# Mutating a nanobody against a Paenibacillus DUF5672 protein

The target is a DUF5672 domain-containing protein from Paenibacillus, and the sequence used here may be just one domain of it.

Target sequence: MFFVNEAHRKNYESLLNFYASSLPSIEYEVACYILALPEVLKRIPEDHSIKLPFDWVHHWEDENDESTKRLSDAIFYMDDPYKHLVFAGMHMYNGEIFRLNSGLSTWNDTHFQVFIQACKIRGKL

The site centres on a helical stretch from R9 to Y19, which mixes polar residues such as E13, S14 and N17 with the hydrophobic L15, L16 and F18. Helical L41 and the loop residues I44 to D47 and I50 complete it. The binder is a 121-residue nanobody (VHH).

Starting design: QVQLQESGGGLVQAGGSLRLSCAASGRTDDIINMGWFRQAPGKEREFVAAIPMSFRLTNYADSVKGRFTISRDNAKNTVYLQMNSLKPEDTAVYYCAATLSGEERRGYQYWGQGTQVTVSS

Backbone model:
């Protein structure tokens, strides 16, 4: 299994344990793999009540009005390669729209290997 | 190996507070998560709260959200459970648990002996 470094691997093990009550689930596994990236994990808000893996990505000014949906500051200011890895992970997790061309145009070889490994997790390969 | 020692349990009236501590010793550098579980008489052990050692997300059982807070002091290798607004239903033996990196079995591999919490009405 590909990891960018030892921190990514340890974070992944920790997140799988954190979400253990939702496992086995390929959706949660791919989410944990992406969130475990050090560059992603450091951006997640210190909100101790986050329940779902990607709850931090969006916020609504009015929870009952979908038109008020906004990207959170955490994702908005994230470096583009990692932002697109998060969007790819969300797509694999819950079907949110992801533009593959945007990812491919910003990814280096390491980012691409992360994307491929996420695809392998989601596809049970 | 890792050893876990709970403290801070006791008897408290409903609406009161307690703070549990769990000190870890041994191979503490390999710990990736710590948590609290509880077991009431005649019931299965249930999850209460967890905290990863390397990032700040926390997880709580729905029954304790807003009342319990898990925290850690990495310098002391200790995690805490602050329990506020206690109810008789919180009466249980509370266990500290730890997950180490590289373990084959998922979940928590190391457990303390437990500390009794009794909430009287």
């Amino acid at each position: 299994m590909f990891f960018v470094n030892e921190a990514h691997r340890k974070n992944y093990e920790s997140l799988l344990n954190f979400y253990a009550s939702s496992l086995p689930s390929i959706e949660y596994e791919v989410a944990c793999y992406i969130l475990a990236l050090p560059e992603v994990l450091k951006r997640i808000p210190e909100d101790h009540s986050i329940k779902l893996p990607f709850d931090w990505v969006h916020h609504w000014e009015d929870e009952n009005d979908e038109s008020t949906k906004r990207l959170s500051d955490a994702i908005f200011y994230m470096d583009d390669p990692y932002k697109h890895l998060v969007f790819a992970g969300m797509h694999m997790y819950n079907g949110e729209i992801f533009r593959l061309n945007s990812g491919l145009s910003t990814w280096n070889d390491t980012h691409f290997q992360v994307f491929i490994q996420a695809c392998k997790i989601r596809g049970k390969l | 190996q890792v050893q876990l020692q709970e403290s801070g349990g006791g008897l408290v009236q409903a609406g009161g507070s307690l703070r549990l501590s769990c000190a870890a010793s041994g191979r503490t550098d390999d710990i990736i998560n710590m948590g609290w579980f509880r077991q009431a008489p005649g019931k299965e052990r249930e999850f209460v709260a967890a905290i990863p050692m390397s990032f700040r997300l926390t997880n709580y059982a729905d029954s304790v959200k807003g009342r319990f807070t898990i925290s850690r002091d990495n310098a002391k290798n200790t995690v805490y459970l602050q329990m506020n607004s206690l109810k008789p239903e919180d009466t249980a033996v509370y266990y500290c648990a730890a997950t180490l990196s590289g373990e084959e079995r998922r979940g928590y591999q190391y457990w303390g002996q437990g500390t009794q919490v009794t909430v009287s009405s």

Numbering runs sequentially along each chain rather than following an antibody scheme. All structures and binding effects here are computed, not measured, and may be mistaken. Each design is made from the best design so far and compared with it, and mutations always refer to the binder.

## P52D/F55A

This pair is predicted to underperform the starting design. Both positions are in CDR2, where P52 grazes target S14 and F18, and F55 rests against S14, L15 and L41. The variant has no reliably modelled binding position. Removing an aromatic ring from a hydrophobic patch and adding a charge nearby could each be costly, and their effects can't be separated.

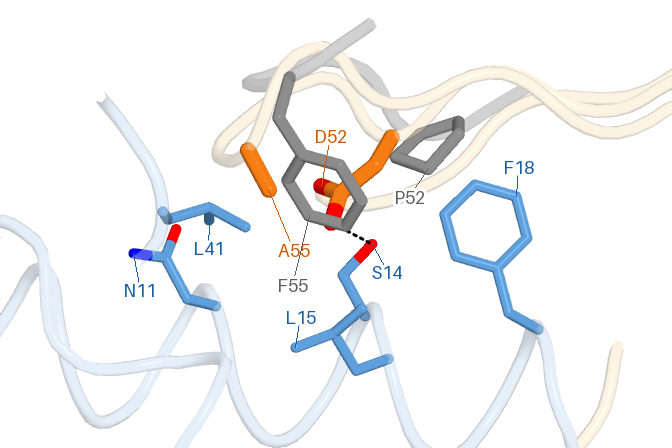
P52D/F55A near target N11, S14, L15, F18 and L41, with old side chains in gray, new ones in orange and target residues in blue. These views use one predicted model apiece and draw its polar contacts as dashes; the text follows the consensus of the predictions, so the two can differ.

## G107P

The G107P variant is expected to bind less strongly than the starting design. G107, in CDR3, makes a backbone hydrogen bond to target N17, and with proline there the complex becomes uncertain. Proline has no backbone NH and allows far fewer conformations than glycine, so it may distort this part of the loop.

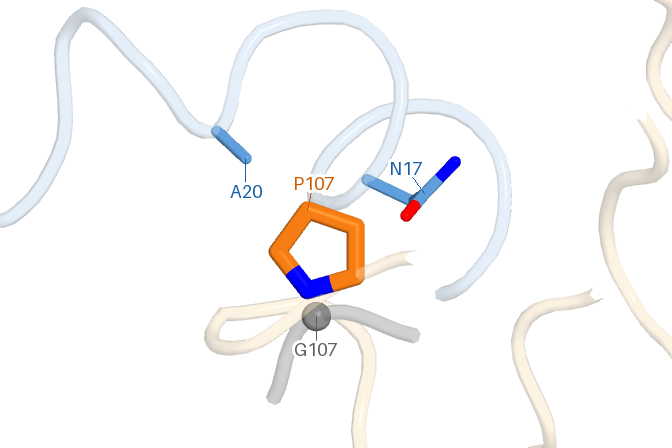
G107P beside target N17 and A20.

## R105D/R106L

Predicted affinity increases greatly with R105D/R106L, making this the best design so far. CDR3 position 105 has no lasting target contact as either residue. R106 only brushes target L16, whereas L106 settles against it and makes a backbone hydrogen bond to N17. Binder S101 also picks up contact with K10, while the hydrogen bonds from G107 to N17 and from N33 to the S14 backbone disappear.

Leucine against leucine is an appealing explanation, though this pair alone can't assign the credit. Both mutations carry forward.

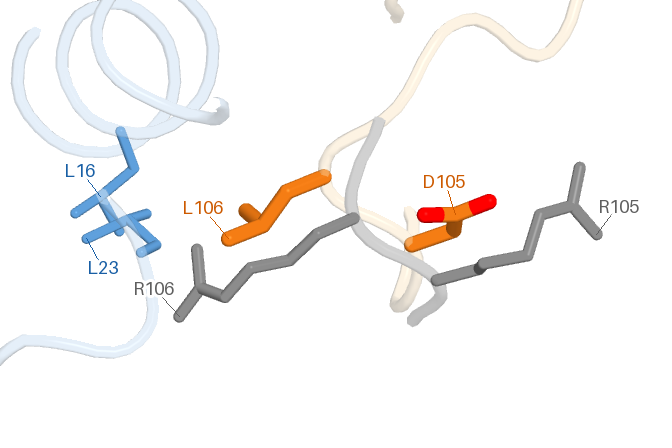
R105D/R106L with target L16 and L23.

## S101N

Against the new best design, S101N is predicted to fare far worse. S101, in CDR3, lies against target K10 and hydrogen-bonds to E13. The asparagine variant can't be placed on the target with confidence. An amide can hydrogen-bond too, but it is bulkier and reaches farther, so the spot probably needs something as compact as serine.

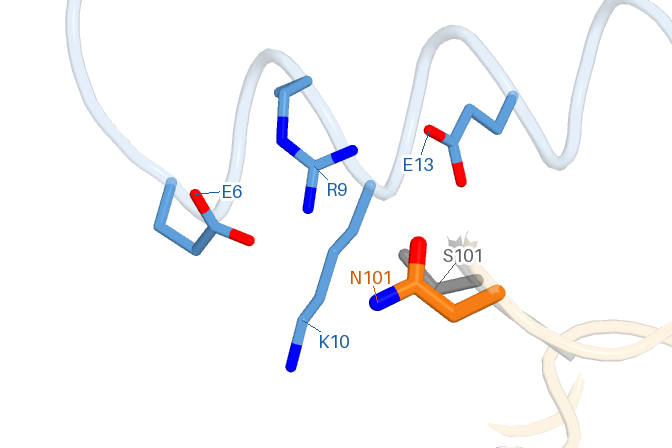
S101N among target E6, R9, K10 and E13.

## Y108F

The Y108F variant is expected to bind about as strongly as the best design so far. In CDR3, Y108 both touches and hydrogen-bonds to target N17. Phenylalanine keeps the contact without the bond, and binder L106 gains contact with E13. The hydroxyl therefore seems dispensable, but with no clear gain, tyrosine stays for now.

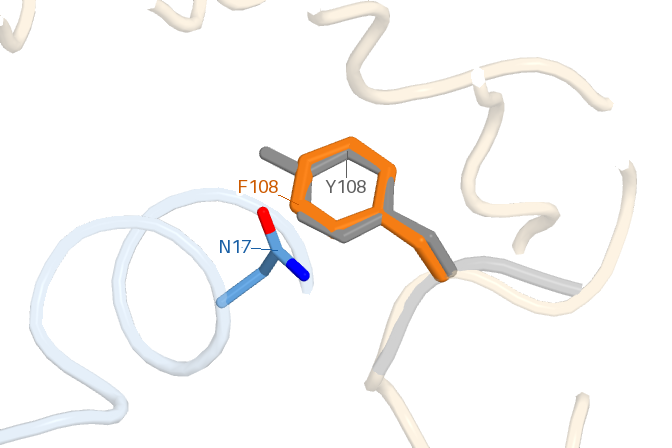
Y108F next to target N17.

## L57Y/T99I

Predicted affinity drops sharply with L57Y/T99I. L57, in CDR2, sits against target F18 and I44, while T99, in CDR3, touches and hydrogen-bonds to N17. No dependable complex emerges for the variant. Both replacements are larger, so crowding is plausible, but either could be responsible.

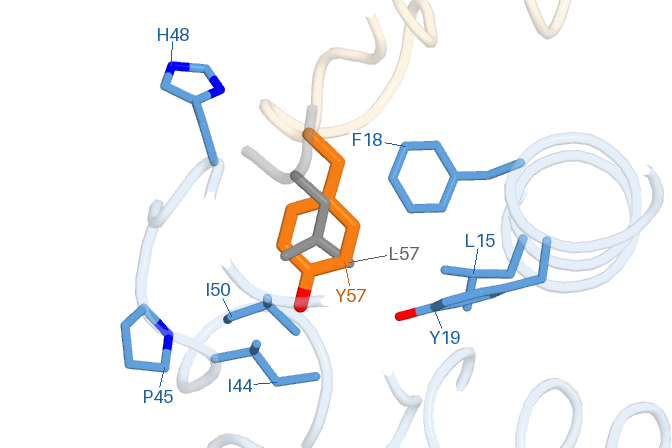
L57Y, one mutation of the pair, near target L15, F18, Y19, I44 and I50.

## L106S

L106S falls far behind the best design so far in the predictions. Serine keeps the backbone hydrogen bond to target N17 but loses the leucine's contact with L16. This is an informative comparison, because only one side chain changes and the backbone bond survives. It suggests that hydrophobic contact with L16 is a major contribution, and that R106L mattered in the earlier gain.

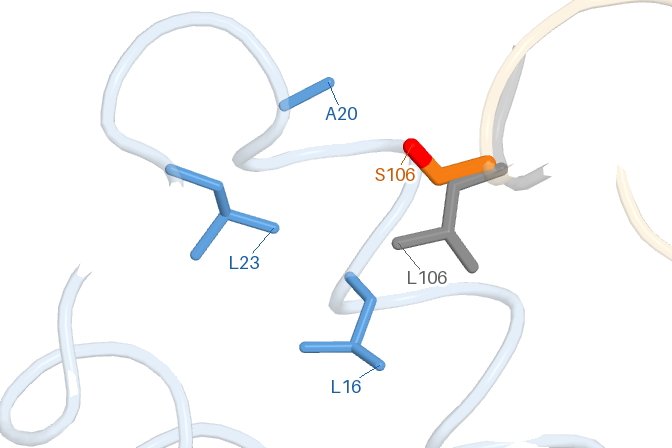
L106S facing target L16, A20 and L23.

## N33K

The N33K variant is expected to bind far less strongly. N33, in CDR1, nestles against target S14 and N17 and hydrogen-bonds to both. With lysine, the modelling no longer settles on a binding arrangement. A short amide can both donate and accept hydrogen bonds, and a long, charged donor is probably a poor substitute in such close quarters.

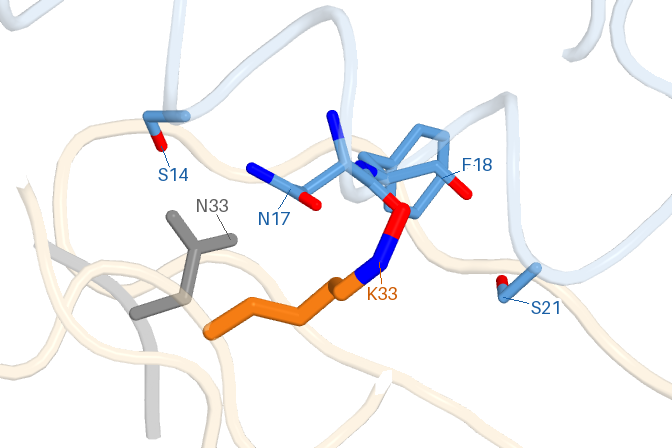
N33K with target S14, N17, F18 and S21.

## S101F/G102P

Computed affinity decreases steeply with S101F/G102P. Both CDR3 residues normally hydrogen-bond to target E13, G102 through its backbone, and S101 also touches K10. The variant's placement is unreliable. Phenylalanine removes the hydroxyl and adds bulk, while proline removes the backbone NH, so either could disrupt the hold on E13.

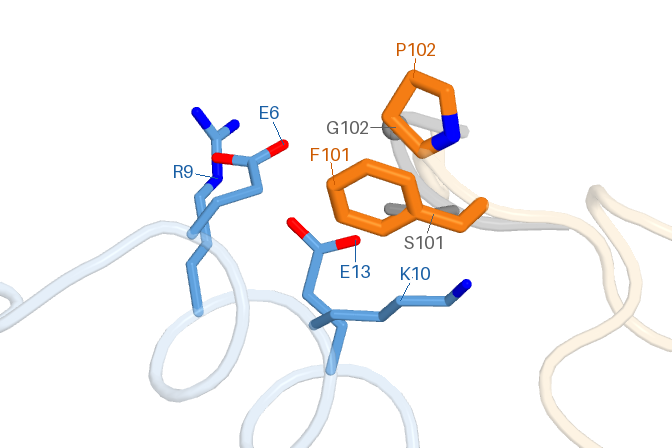
S101F/G102P near target E6, R9, K10 and E13.

## T99Q

T99Q is predicted to underperform the best design so far. Glutamine keeps threonine's contact and hydrogen bond with target N17 and adds a bond to the E13 backbone. However, binder N33 loses its hold on N17, although it regains a bond to the S14 backbone. The longer side chain may be competing with N33, so a new hydrogen bond need not be a net gain.

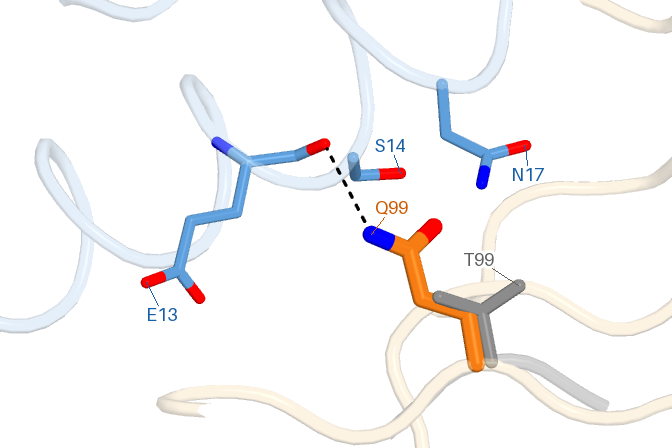
T99Q beside target E13, S14 and N17.

## T99V

The T99V variant is expected to bind more strongly, and it becomes the best design so far. Valine has nearly the shape of threonine, with a methyl replacing the hydroxyl. It stays against target N17 without the hydrogen bond, and binder L106 gains contact with E13.

My reading is that position 99 rewards a compact fit more than polarity. That agrees with the glutamine result and leaves open whether isoleucine was too large. T99V carries forward.

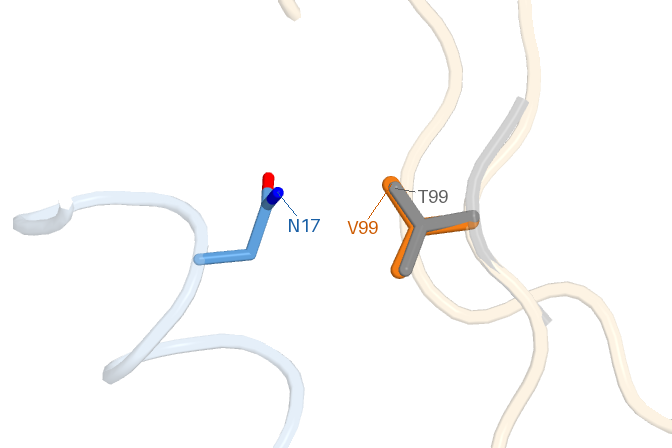
T99V next to target N17.

## L57F/Y108E

Relative to the T99V design, predicted affinity falls heavily with L57F/Y108E. L57 touches target F18 in that model, and phenylalanine extends the contact to L15 and I44. E108, though, gives up the tyrosine's contact and hydrogen bond with N17. A hydrogen bond from binder S101 to R9 also goes, as does the contact between L106 and E13.

The broader contact at 57 doesn't rescue the pair. Losing the ring at 108 may unsettle CDR3, but neither mutation is tested alone.

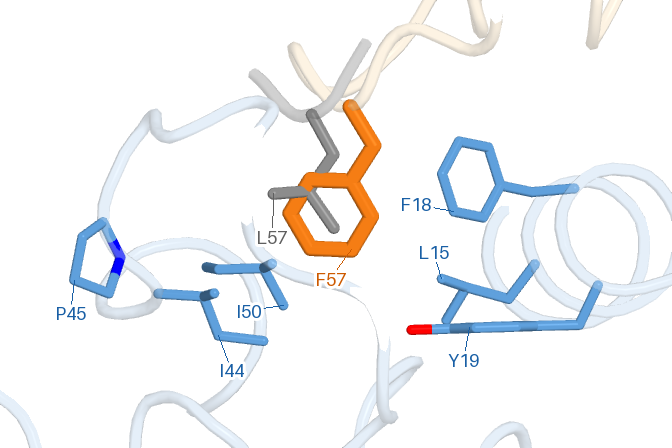
L57F, one mutation of the pair, among target L15, F18, Y19, I44 and I50.

## E104D/L106R

This combination is predicted to do far worse than the best design so far. CDR3 position 104 stays clear of steady contact with either acid. Arginine at 106 still reaches target L16 and keeps the backbone bond to N17, but loses the contact with E13 and forms no salt bridge to it. Given L106S, I suspect that arginine covers L16 less well than leucine, although E104D may contribute.

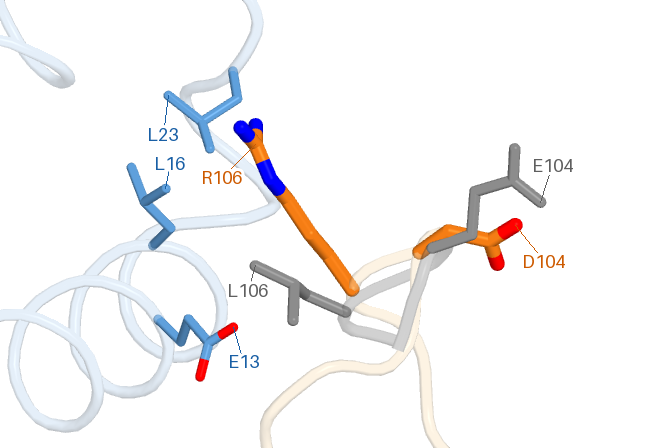
E104D/L106R with target E13, L16 and L23.

## R56V/Y108F

The R56V/Y108F variant is expected to bind more strongly and takes over as the best design so far. R56, in CDR2, had a salt bridge to target E46 in the starting model, but by now it only leans against that residue, and valine does the same. F108 loses the hydrogen bond to N17 and only skims it. Meanwhile, binder F55 gains contact with F18, and L57 with I50.

CDR2 may be seating better on the hydrophobic patch. The earlier neutral result for Y108F hints that R56V is responsible, but that comparison was made before T99V. Both mutations carry forward.

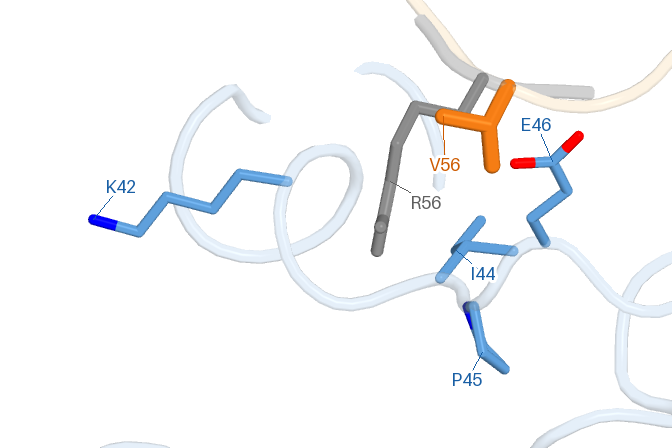
R56V, one mutation of the pair, near target K42, I44, P45 and E46.

## I32E/L106Y

Predicted affinity decreases greatly with I32E/L106Y. I32, in CDR1, lies against target E13 and S14 and makes a backbone hydrogen bond to S14. L106 covers E13 and L16, with its backbone bonded to N17. The variant yields no trustworthy complex. Glutamate at 32 could be repelled by E13, and tyrosine may fit poorly at 106, but these remain guesses.

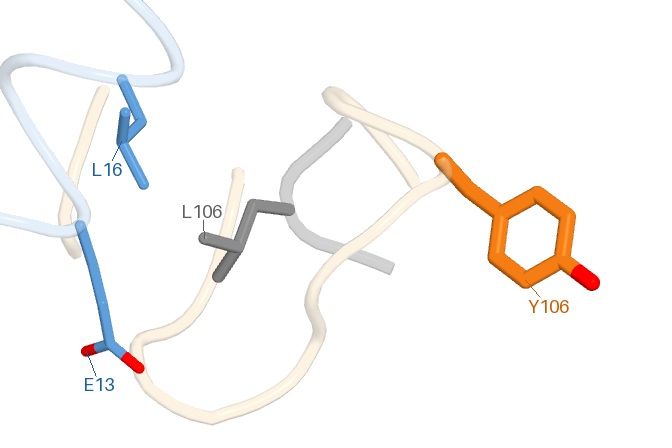
L106Y near target E13 and L16, with the variant laid onto the earlier design's pose.

## F55E/T58E

F55E/T58E is predicted to underperform the best design so far by a wide margin. F55 rests on target L15, F18 and L41, while T58, also in CDR2, only grazes F18. How the variant would sit is unresolved. Burying a carboxylate against hydrophobic side chains is usually costly, which makes F55E the likelier problem, though T58E can't be excluded.

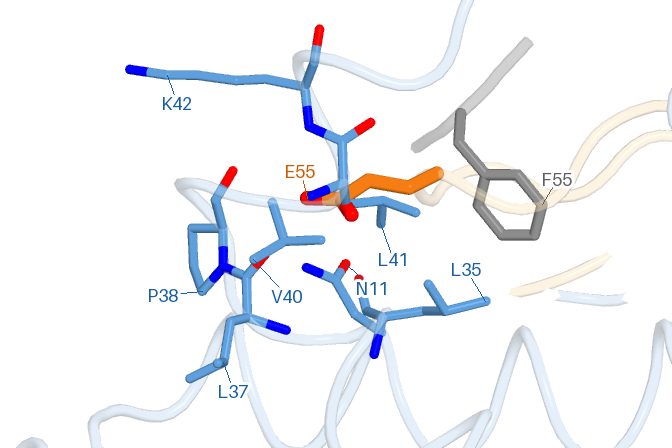
F55E near target N11, L37, P38, L41 and K42, with the variant laid onto the earlier design's pose.

## The overall best design

The best design carries R56V/T99V/R105D/R106L/Y108F. It is predicted to bind far better than the starting design, and its interface is modelled with confidence.

Final sequence: QVQLQESGGGLVQAGGSLRLSCAASGRTDDIINMGWFRQAPGKEREFVAAIPMSFVLTNYADSVKGRFTISRDNAKNTVYLQMNSLKPEDTAVYYCAAVLSGEEDLGFQYWGQGTQVTVSS

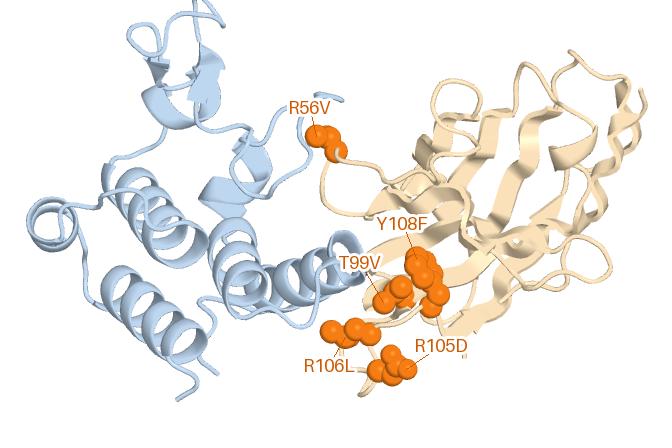
The final complex, with the target in pale blue, the binder in pale orange and the side chains that differ from the start as orange spheres.

## What this target wants from a binder

The predictions favor hydrophobic cover in two places. Leucine at binder position 106, against target L16, has the clearest support. In CDR2, F55 and L57 share a patch formed by target L15, F18, L41, I44 and I50, although the mutations at those positions all came in pairs.

Along the helix, the models favor small, closely fitted residues. Keep binder N33 for its hydrogen bonds to target S14 and N17, S101 and G102 for E13, and I32 against E13 and S14. Valine is the best residue tried at 99, beside N17. An aromatic ring at 108 works without its hydroxyl, and position 56 needs no positive charge to pair with target E46.

The predictions disfavor longer side chains at 33, 99 and 101, serine at 106 and proline at 107. With less certainty, because they come from paired mutations, they also disfavor proline at 102, arginine or tyrosine at 106, aromatics at 57, and acids at 32, 52, 55, 58 or 108.